The target is a putative tRNA-binding protein from Spiroplasma.

Target sequence: MKFFVNYVKQFDTLVINWTNSIVNQTKTIDNITLLYNNEQIIGANIVNPDIDKSKTYYLEDVHLSAYAIETLKPYFDLKENEAQFIIAKVVECSPIEGTHLSLCKVFDGQNELQIVCGAKNVRQELLTVLATVGSFMPNGMQINPGKLKGHDSFGMLCSGKELNIGHIFDNQGIIEIEANDALIGKRIWEVI

Starting minibinder sequence: MTKQEKEAFEALMKRLKQLYESLQAQLDKADPNSKKAKKLKELIEILETFIAEQEKKFEEAEKQ

Here is the predicted structure of the unmutated complex.
């Protein structure tokens, strides 16, 4: 499964959700507020979590994920947090006539995926960051399969700004990774 | 604002309001004279200000 996990230092709160359903009920137990859509637990907020608060955490952090799984175990059986933001290669890229968009084939390390991308720097042979289907963006939005100008798209190619890492990747457009193909399929957070 | 940008803002605001509810619930349970209660009040005030600022930014963006 894929779930959102982020430590919001400003509010000393670990934010966790595994669906983007509407929250219409809550239940607070100790330092945990369980978030519900009707009868279904869809997430939690943990105030003053027992984590290293001096660290900078990125999305899908393995230590935050493990803490969430263990802490929420009495309430919901969270599974291992599958990779969300991976290094991927643009293997084909063609303009879509009459638009600012490109139709791309993107290799994620196992499969070629069709991705529609509007970034000016997208090009064949580029190593970049793929937000996989089901990924949770920094703002909490989930990546869904989509259709843009009549073309199916099965993910999103990300900028440094979109991933709150613009200080590391300041490309005008999507992230450009200067590395060899051995990194394809790895989480971006493991190489920064 | 694009449809995507508006949806992103609405998701953010919903999350911030849920954080507010969480902090308030913790404060209600805390000893009102504790260091924990003082810290929670500070976080709640910061969050209230931040929510108001985001709402104002959204209103300004909608005018363009």
């Amino acid at each position: 499964m894929k779930f959102f996990v982020n430590y919001v230092k400003q509010f000393d709160t670990l934010v966790i959700n595994w669906t983007n359903s509407i929250v219409n009920q809550t239940k607070t137990i100790d330092n945990i507020t369980l978030l519900y859509n009707n009868e279904q637990i869809i997430g939690a907020n943990i105030v003053n979590p027992d984590i290293d608060k001096s660290k900078t955490y990125y999305l899908e952090d393995v230590h935050l994920s493990a803490y969430a799984i263990e802490t929420l175990k009495p309430y919901f059986d969270l599974k291992e947090n599958e990779a969300q933001f991976i290094i991927a290669k643009v293997v084909e890229c063609s303009p879509i006539e009459g638009t600012h968009l490109s139709l791309c084939k993107v290799f994620d390390g196992q499969n070629e995926l069709q991705i529609v991308c509007g970034a000016k720097n997208v090009r064949q042979e580029l190593l970049t960051v793929l937000a996989t289907v089901g990924s949770f963006m920094p703002n909490g939005m989930q990546i869904n399969p989509g259709k843009l100008k009549g073309h199916d798209s099965f993910g999103m190619l990300c900028s440094g700004k979109e991933l709150n890492i613009g200080h590391i990747f300041d490309n005008q457009g999507i992230i450009e990774i200067e590395a060899n193909d051995a990194l394809i399929g790895k989480r971006i957070w493991e190489v920064i | 604002m694009t449809k995507q940008e508006k949806e992103a803002f609405e998701a953010l605001m919903k999350r911030l309001k849920q954080l507010y509810e969480s902090l308030q619930a913790q404060l209600d349970k805390a000893d009102p004279n504790s260091k924990k209660a003082k810290k929670l009040k500070e976080l709640i005030e910061i969050l209230e200000t931040f929510i108001a600022e985001q709402e104002k930014k959204f209103e300004e963006a909608e005018k363009q």

Every structure and outcome here is a computational prediction, and none has been measured experimentally.

The first step is L23V, in helix 1 of the binder, and it ranks about the same as the start. Valine keeps the position hydrophobic while shortening the side chain. Neither version settles into a reliable position on the target, so there are no contacts to compare, and the starting design remains the running best.

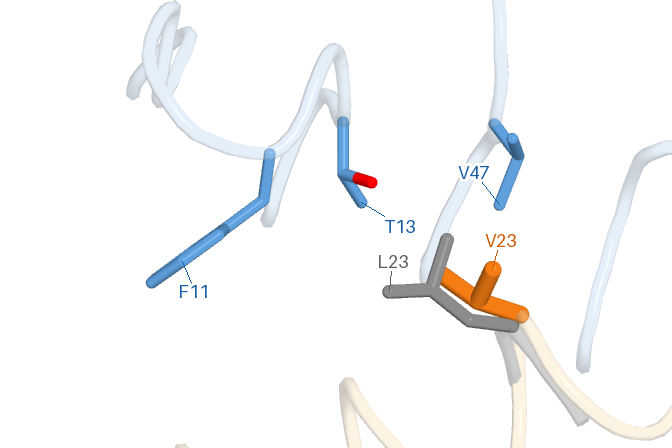
Binder mutation L23V, with the old side chain in gray, the new one in orange, and target residues F11, T13 and V47 in blue. Dashes in these pictures mark polar contacts in a single prediction; the text counts only contacts that most of the models share.

K29R, further along helix 1, also leaves the ranking essentially unchanged. One long, positively charged side chain replaces another, and the placement of the binder is still uncertain. The mutation is not kept.

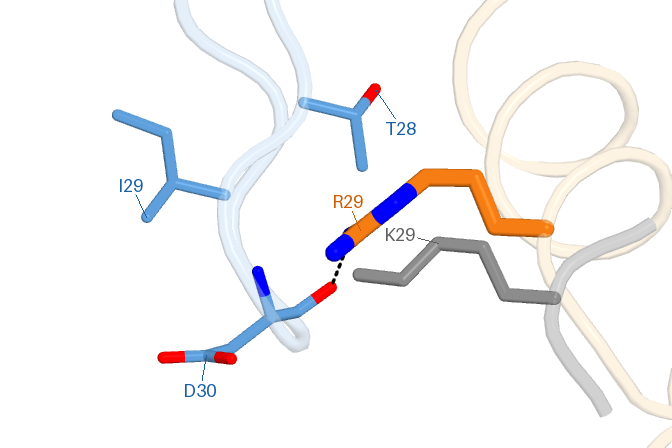
Binder mutation K29R with target residues T28, I29 and D30.

Next is Q4E, near the beginning of helix 1, which is computed to be neutral. It swaps an amide for a negative charge of similar size. With the binder still lacking a defined docking site, this says little about what the position prefers, and Q4 stays.

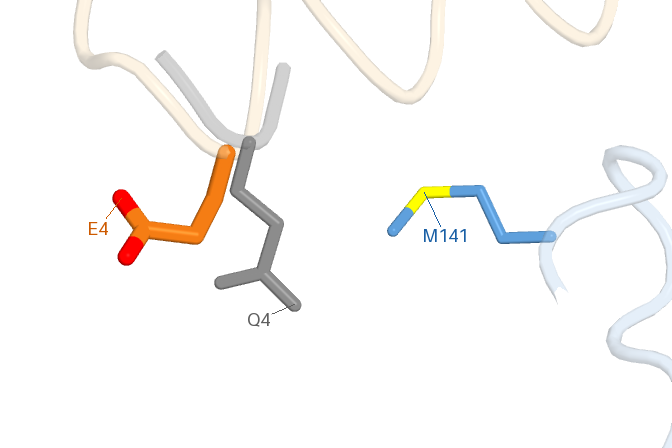
Binder mutation Q4E with target residue M141.

Q26N, in helix 1, ranks far better. The binder now adopts a well-defined pose, with its N26 resting against V47 in a strand of the target. Asparagine keeps the amide of glutamine but is one methylene shorter, which may let the helix lie closer to that strand. This contact alone hardly accounts for so large a change, which probably reflects the whole helix finding its seat. The Q26N design becomes the running best.

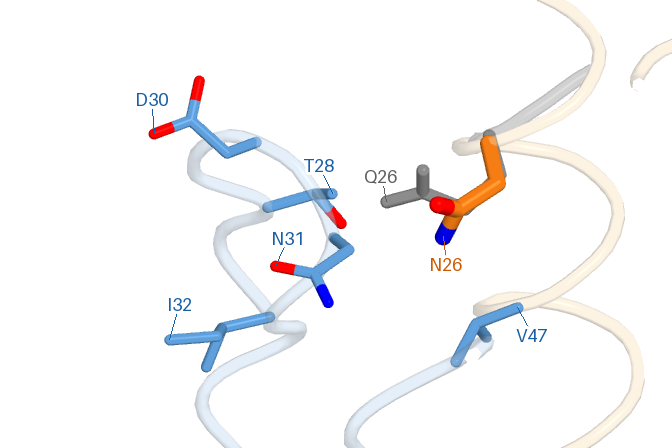
Binder mutation Q26N with target residues T28, D30, N31, I32 and V47.

On that background, R15Y in the middle of helix 1 is predicted to impair binding. The arginine lies against target F4 and V15 and hydrogen bonds to target N17. Tyrosine keeps both hydrophobic contacts but bonds to target N6 instead. The two sets of contacts look comparable, so the cause is unclear, though a rigid ring may fit here less easily than a flexible chain. R15 is retained.

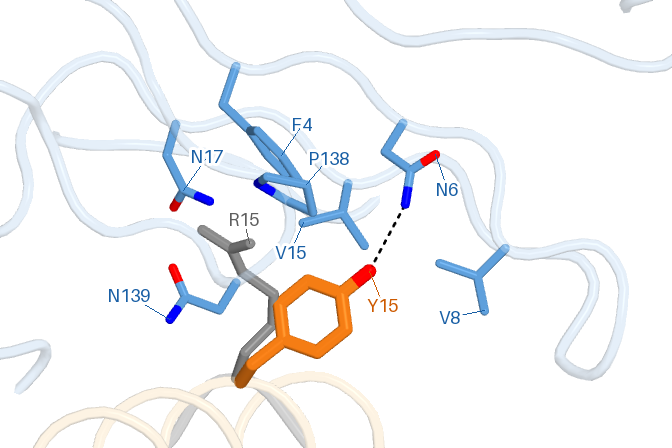
Binder mutation R15Y with target residues including F4, N6, V15 and N17.

The helix 1 mutation S22V is predicted to destabilize the complex severely. The binder's serine hydrogen bonds to T33 and N45, both in target strands, and with valine there the binder no longer docks reliably. Valine removes the hydroxyl and also adds a branch close to the backbone. Crowding where the helix meets the strands is a plausible cause, although this step alone cannot separate the two effects. The mutation is dropped.

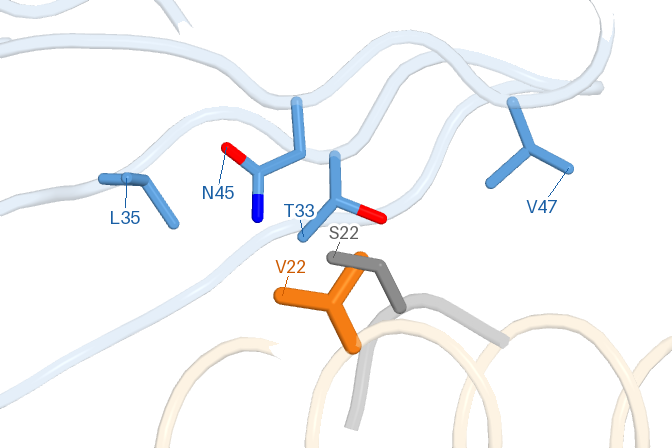
Binder mutation S22V with target residues T33, L35, N45 and V47.

One residue along, L23W ranks far worse than the running best. The leucine sits against target V47, an ordinary pairing of aliphatic side chains, whereas the tryptophan design has no dependable binding mode. The likely reading is that the indole, hydrophobic as it is, needs more room than this site offers. The binder keeps L23.

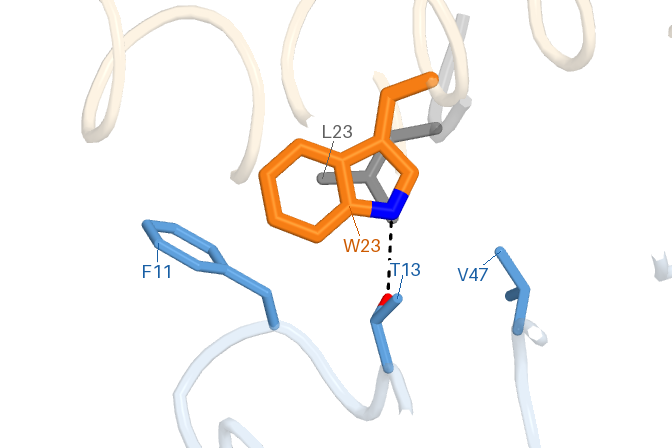
Binder mutation L23W with target residues F11, T13 and V47.

L19H, a turn earlier in helix 1, is computed to be strongly unfavorable. Leucine contacts F11 in a target loop and T13 in the adjoining strand, and histidine leaves the binder without a settled position. A polar, flat imidazole is presumably a poor substitute against a phenyl ring and a threonine side chain. L19 stays.

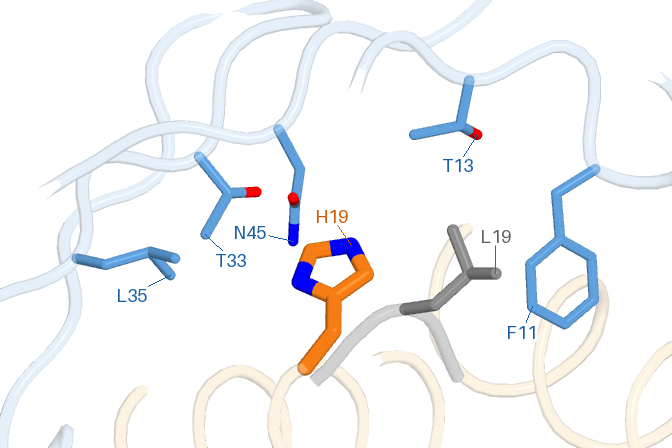
Binder mutation L19H with target residues F11, T13, T33, L35 and N45.

In helix 2, K39E makes no appreciable difference to the ranking. Neither the lysine nor the glutamate holds a lasting contact with the target, which is probably why even a charge reversal is tolerated. The running best still carries only Q26N.

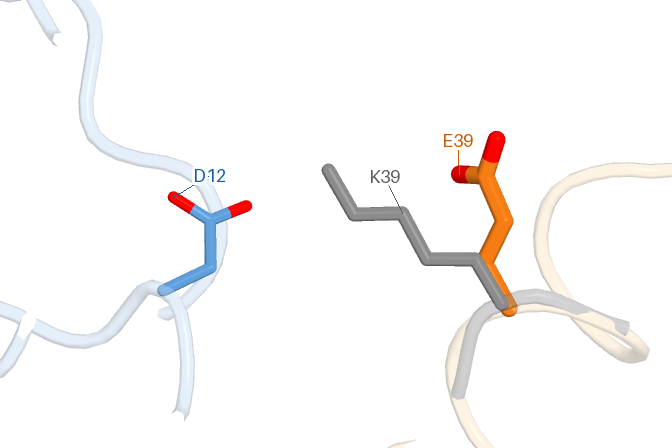
Binder mutation K39E with target residue D12.

The next step combines A11V and R15Q in helix 1, and the pair ranks level with the running best. Binder position 11 touches target G140 as either alanine or valine. At position 15, glutamine gives up the arginine's contacts with target F4, V15 and N17 and only grazes target N139 and G140. Either those arginine contacts are dispensable or the two mutations offset each other. The pair is not adopted.

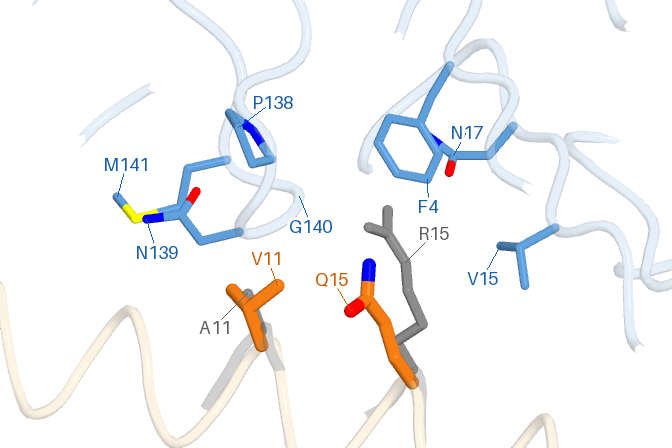
Binder mutations A11V and R15Q with target residues including F4, V15, N17, N139 and G140.

Q4Y is predicted to improve binding. The glutamine has no persistent partner on the target, while tyrosine reaches target M141. Aromatic rings pair well with the polarizable side chain of methionine, so the gain plausibly comes from extending the interface to the beginning of helix 1. Q4Y joins Q26N in the running best.

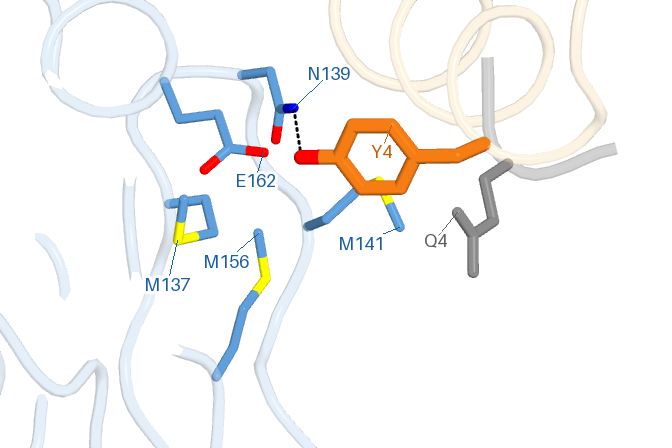
Binder mutation Q4Y with target residues M137, N139, M141, M156 and E162.

F50V, in helix 2, is computed to be favorable. Both side chains only brush target F11, so the direct contact explains little. The differences lie elsewhere: binder L23 gains a contact with target F11, and binder I46 loses one with target Q10. That suggests a small adjustment in how the two helices meet this loop. F50V is carried forward.

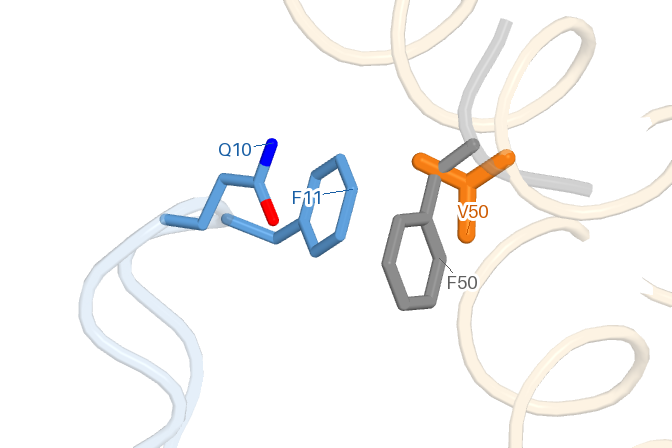
Binder mutation F50V with target residues Q10 and F11.

With A8L in helix 1, the design ranks worse. Alanine sits against target N139, whereas leucine engages target M141. Meanwhile binder Y4 loses a hydrogen bond to target N139, binder A11 leaves target G140, and binder L19 leaves target F11. Losses spread so far along the helix suggest that the larger side chain levers it out of position. A8 is kept.

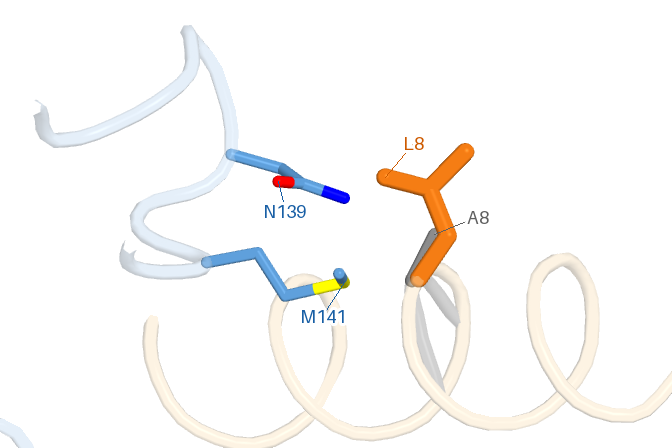
Binder mutation A8L with target residues N139 and M141.

K14Y, also in helix 1, is predicted to impair binding greatly. The lysine lightly skims the target stretch from N20 to V23. Tyrosine settles against target I22, and the hydrogen bond from binder Y4 to target N139 disappears. These changes do not really explain the size of the drop, although a bulky ring may suit this stretch less well than a slender polar chain. The running best is unchanged.

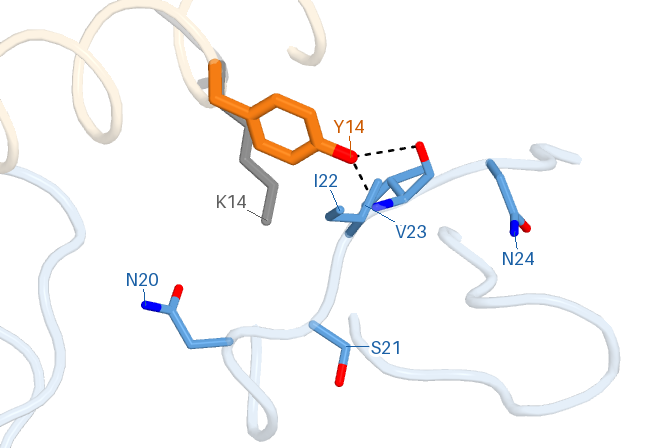
Binder mutation K14Y with target residues N20, S21, I22, V23 and N24.

S22A is predicted to leave the stability of the complex about where it is. Serine touches target T33 and N45 and hydrogen bonds to the latter, while alanine simply rests on N45. The bond between binder Y4 and target N139 is lost too, at no evident cost. Since the hydroxyl can go, the earlier result with valine looks like a problem of size and branching. S22 remains in the running best.

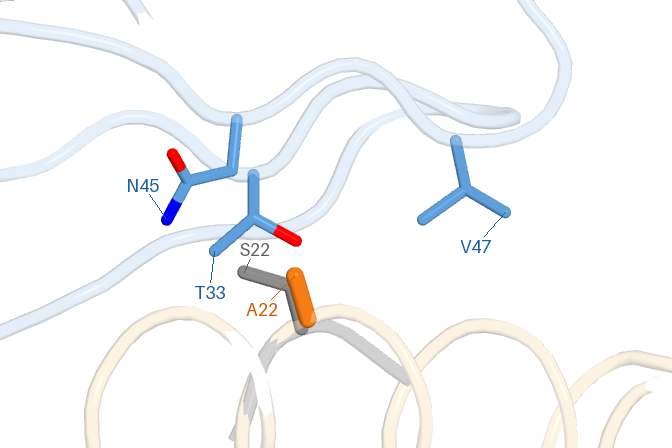
Binder mutation S22A with target residues T33, N45 and V47.

In helix 2, L47I ranks no better or worse. Both isomers lie against target F11, and binder I46 picks up a contact with target Q10 without any clear benefit. This side of the phenyl ring seems to accept either aliphatic shape, and the mutation is not carried forward.

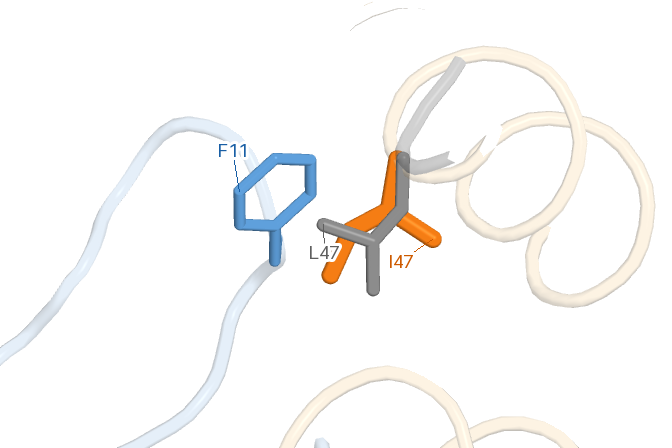
Binder mutation L47I with target residue F11.

R15Q and Q18T, made together in helix 1, are predicted to stabilize the complex. At binder position 15, the arginine's contact with target F4 and hydrogen bond to target N17 give way to a glutamine lying against target V15. At position 18, threonine preserves the contact with target V23 and a backbone hydrogen bond with target N45, and adds a contact with target L35 and further hydrogen bonding to N45. Its methyl and hydroxyl groups seem well matched to this partly hydrophobic, partly polar surface.

The beginning of the helix changes partners as well. Binder Y4 gains target M156 and loses its bond to target N139, while binder E7 and A11 lose target M141 and G140, respectively. R15Q was neutral earlier, but with a different partner and background, and Q18T has not been tried alone, so the credit belongs to the pair. Both enter the running best.

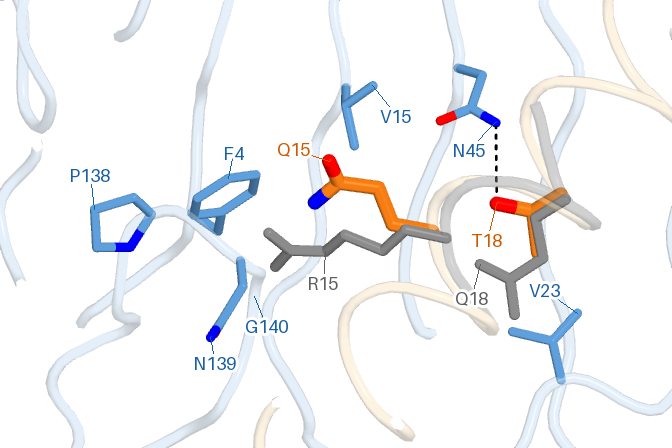
Binder mutations R15Q and Q18T with target residues including F4, V15, V23 and N45.

Pairing K14Q in helix 1 with V50Y in helix 2 is computed to be roughly neutral. The lysine now hydrogen bonds to the backbone of target S21. Glutamine bonds to the backbone of both target S21 and V23 and lies against target I22 and V23. Tyrosine at binder position 50 loses the valine's faint contact with target F11. Elsewhere, binder L12 gains target N139 and binder K29 loses target T28. A gain at one site could be masking a loss at the other, but this step cannot show that. Neither mutation is kept.

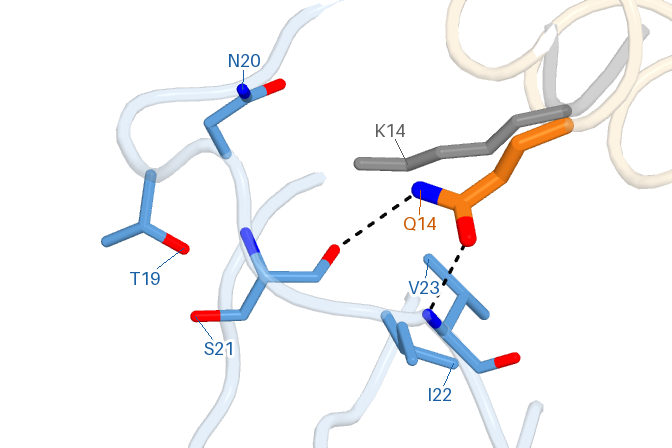
Binder mutation K14Q with target residues T19, N20, S21, I22 and V23.

The best design overall carries Q4Y, R15Q, Q18T, Q26N and F50V. It ranks far better than the start, and its interface is predicted with confidence.

Final sequence: MTKYEKEAFEALMKQLKTLYESLQANLDKADPNSKKAKKLKELIEILETVIAEQEKKFEEAEKQ

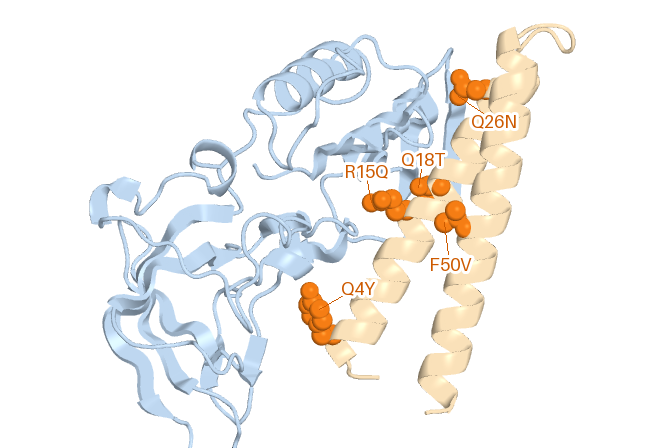
The whole final complex, with the target in pale blue, the binder in pale orange, and the side chains that differ from the start as orange spheres.

For this target, the predictions favor a helix that lies along the strands with compact side chains at its closest approach. Asparagine at binder position 26, against target V47, is the change that first gives a defined pose. Binder position 22, facing target T33 and N45, should be as small as serine or alanine. Threonine at 18 and glutamine at 15 are favored as a pair, covering target V15, V23, L35 and N45.

Around that center, the predictions favor medium-sized aliphatic residues on target F11, supplied by binder L19, L23, L43, I46 and L47, with isoleucine equally acceptable at 47. A tyrosine at binder position 4 extends the interface to target M141 and M156. Binder position 14 appears to suit a flexible polar side chain that can reach the backbone of target S21. Valine ranks above phenylalanine at binder position 50, though the neutral step containing tyrosine there argues against a simple size rule.

What the predictions disfavor is mostly added bulk along the contact face of helix 1: leucine at 8, tyrosine at 14 or 15, valine at 22 and tryptophan at 23. They also argue against replacing the binder's hydrophobic L19 with a polar ring such as histidine.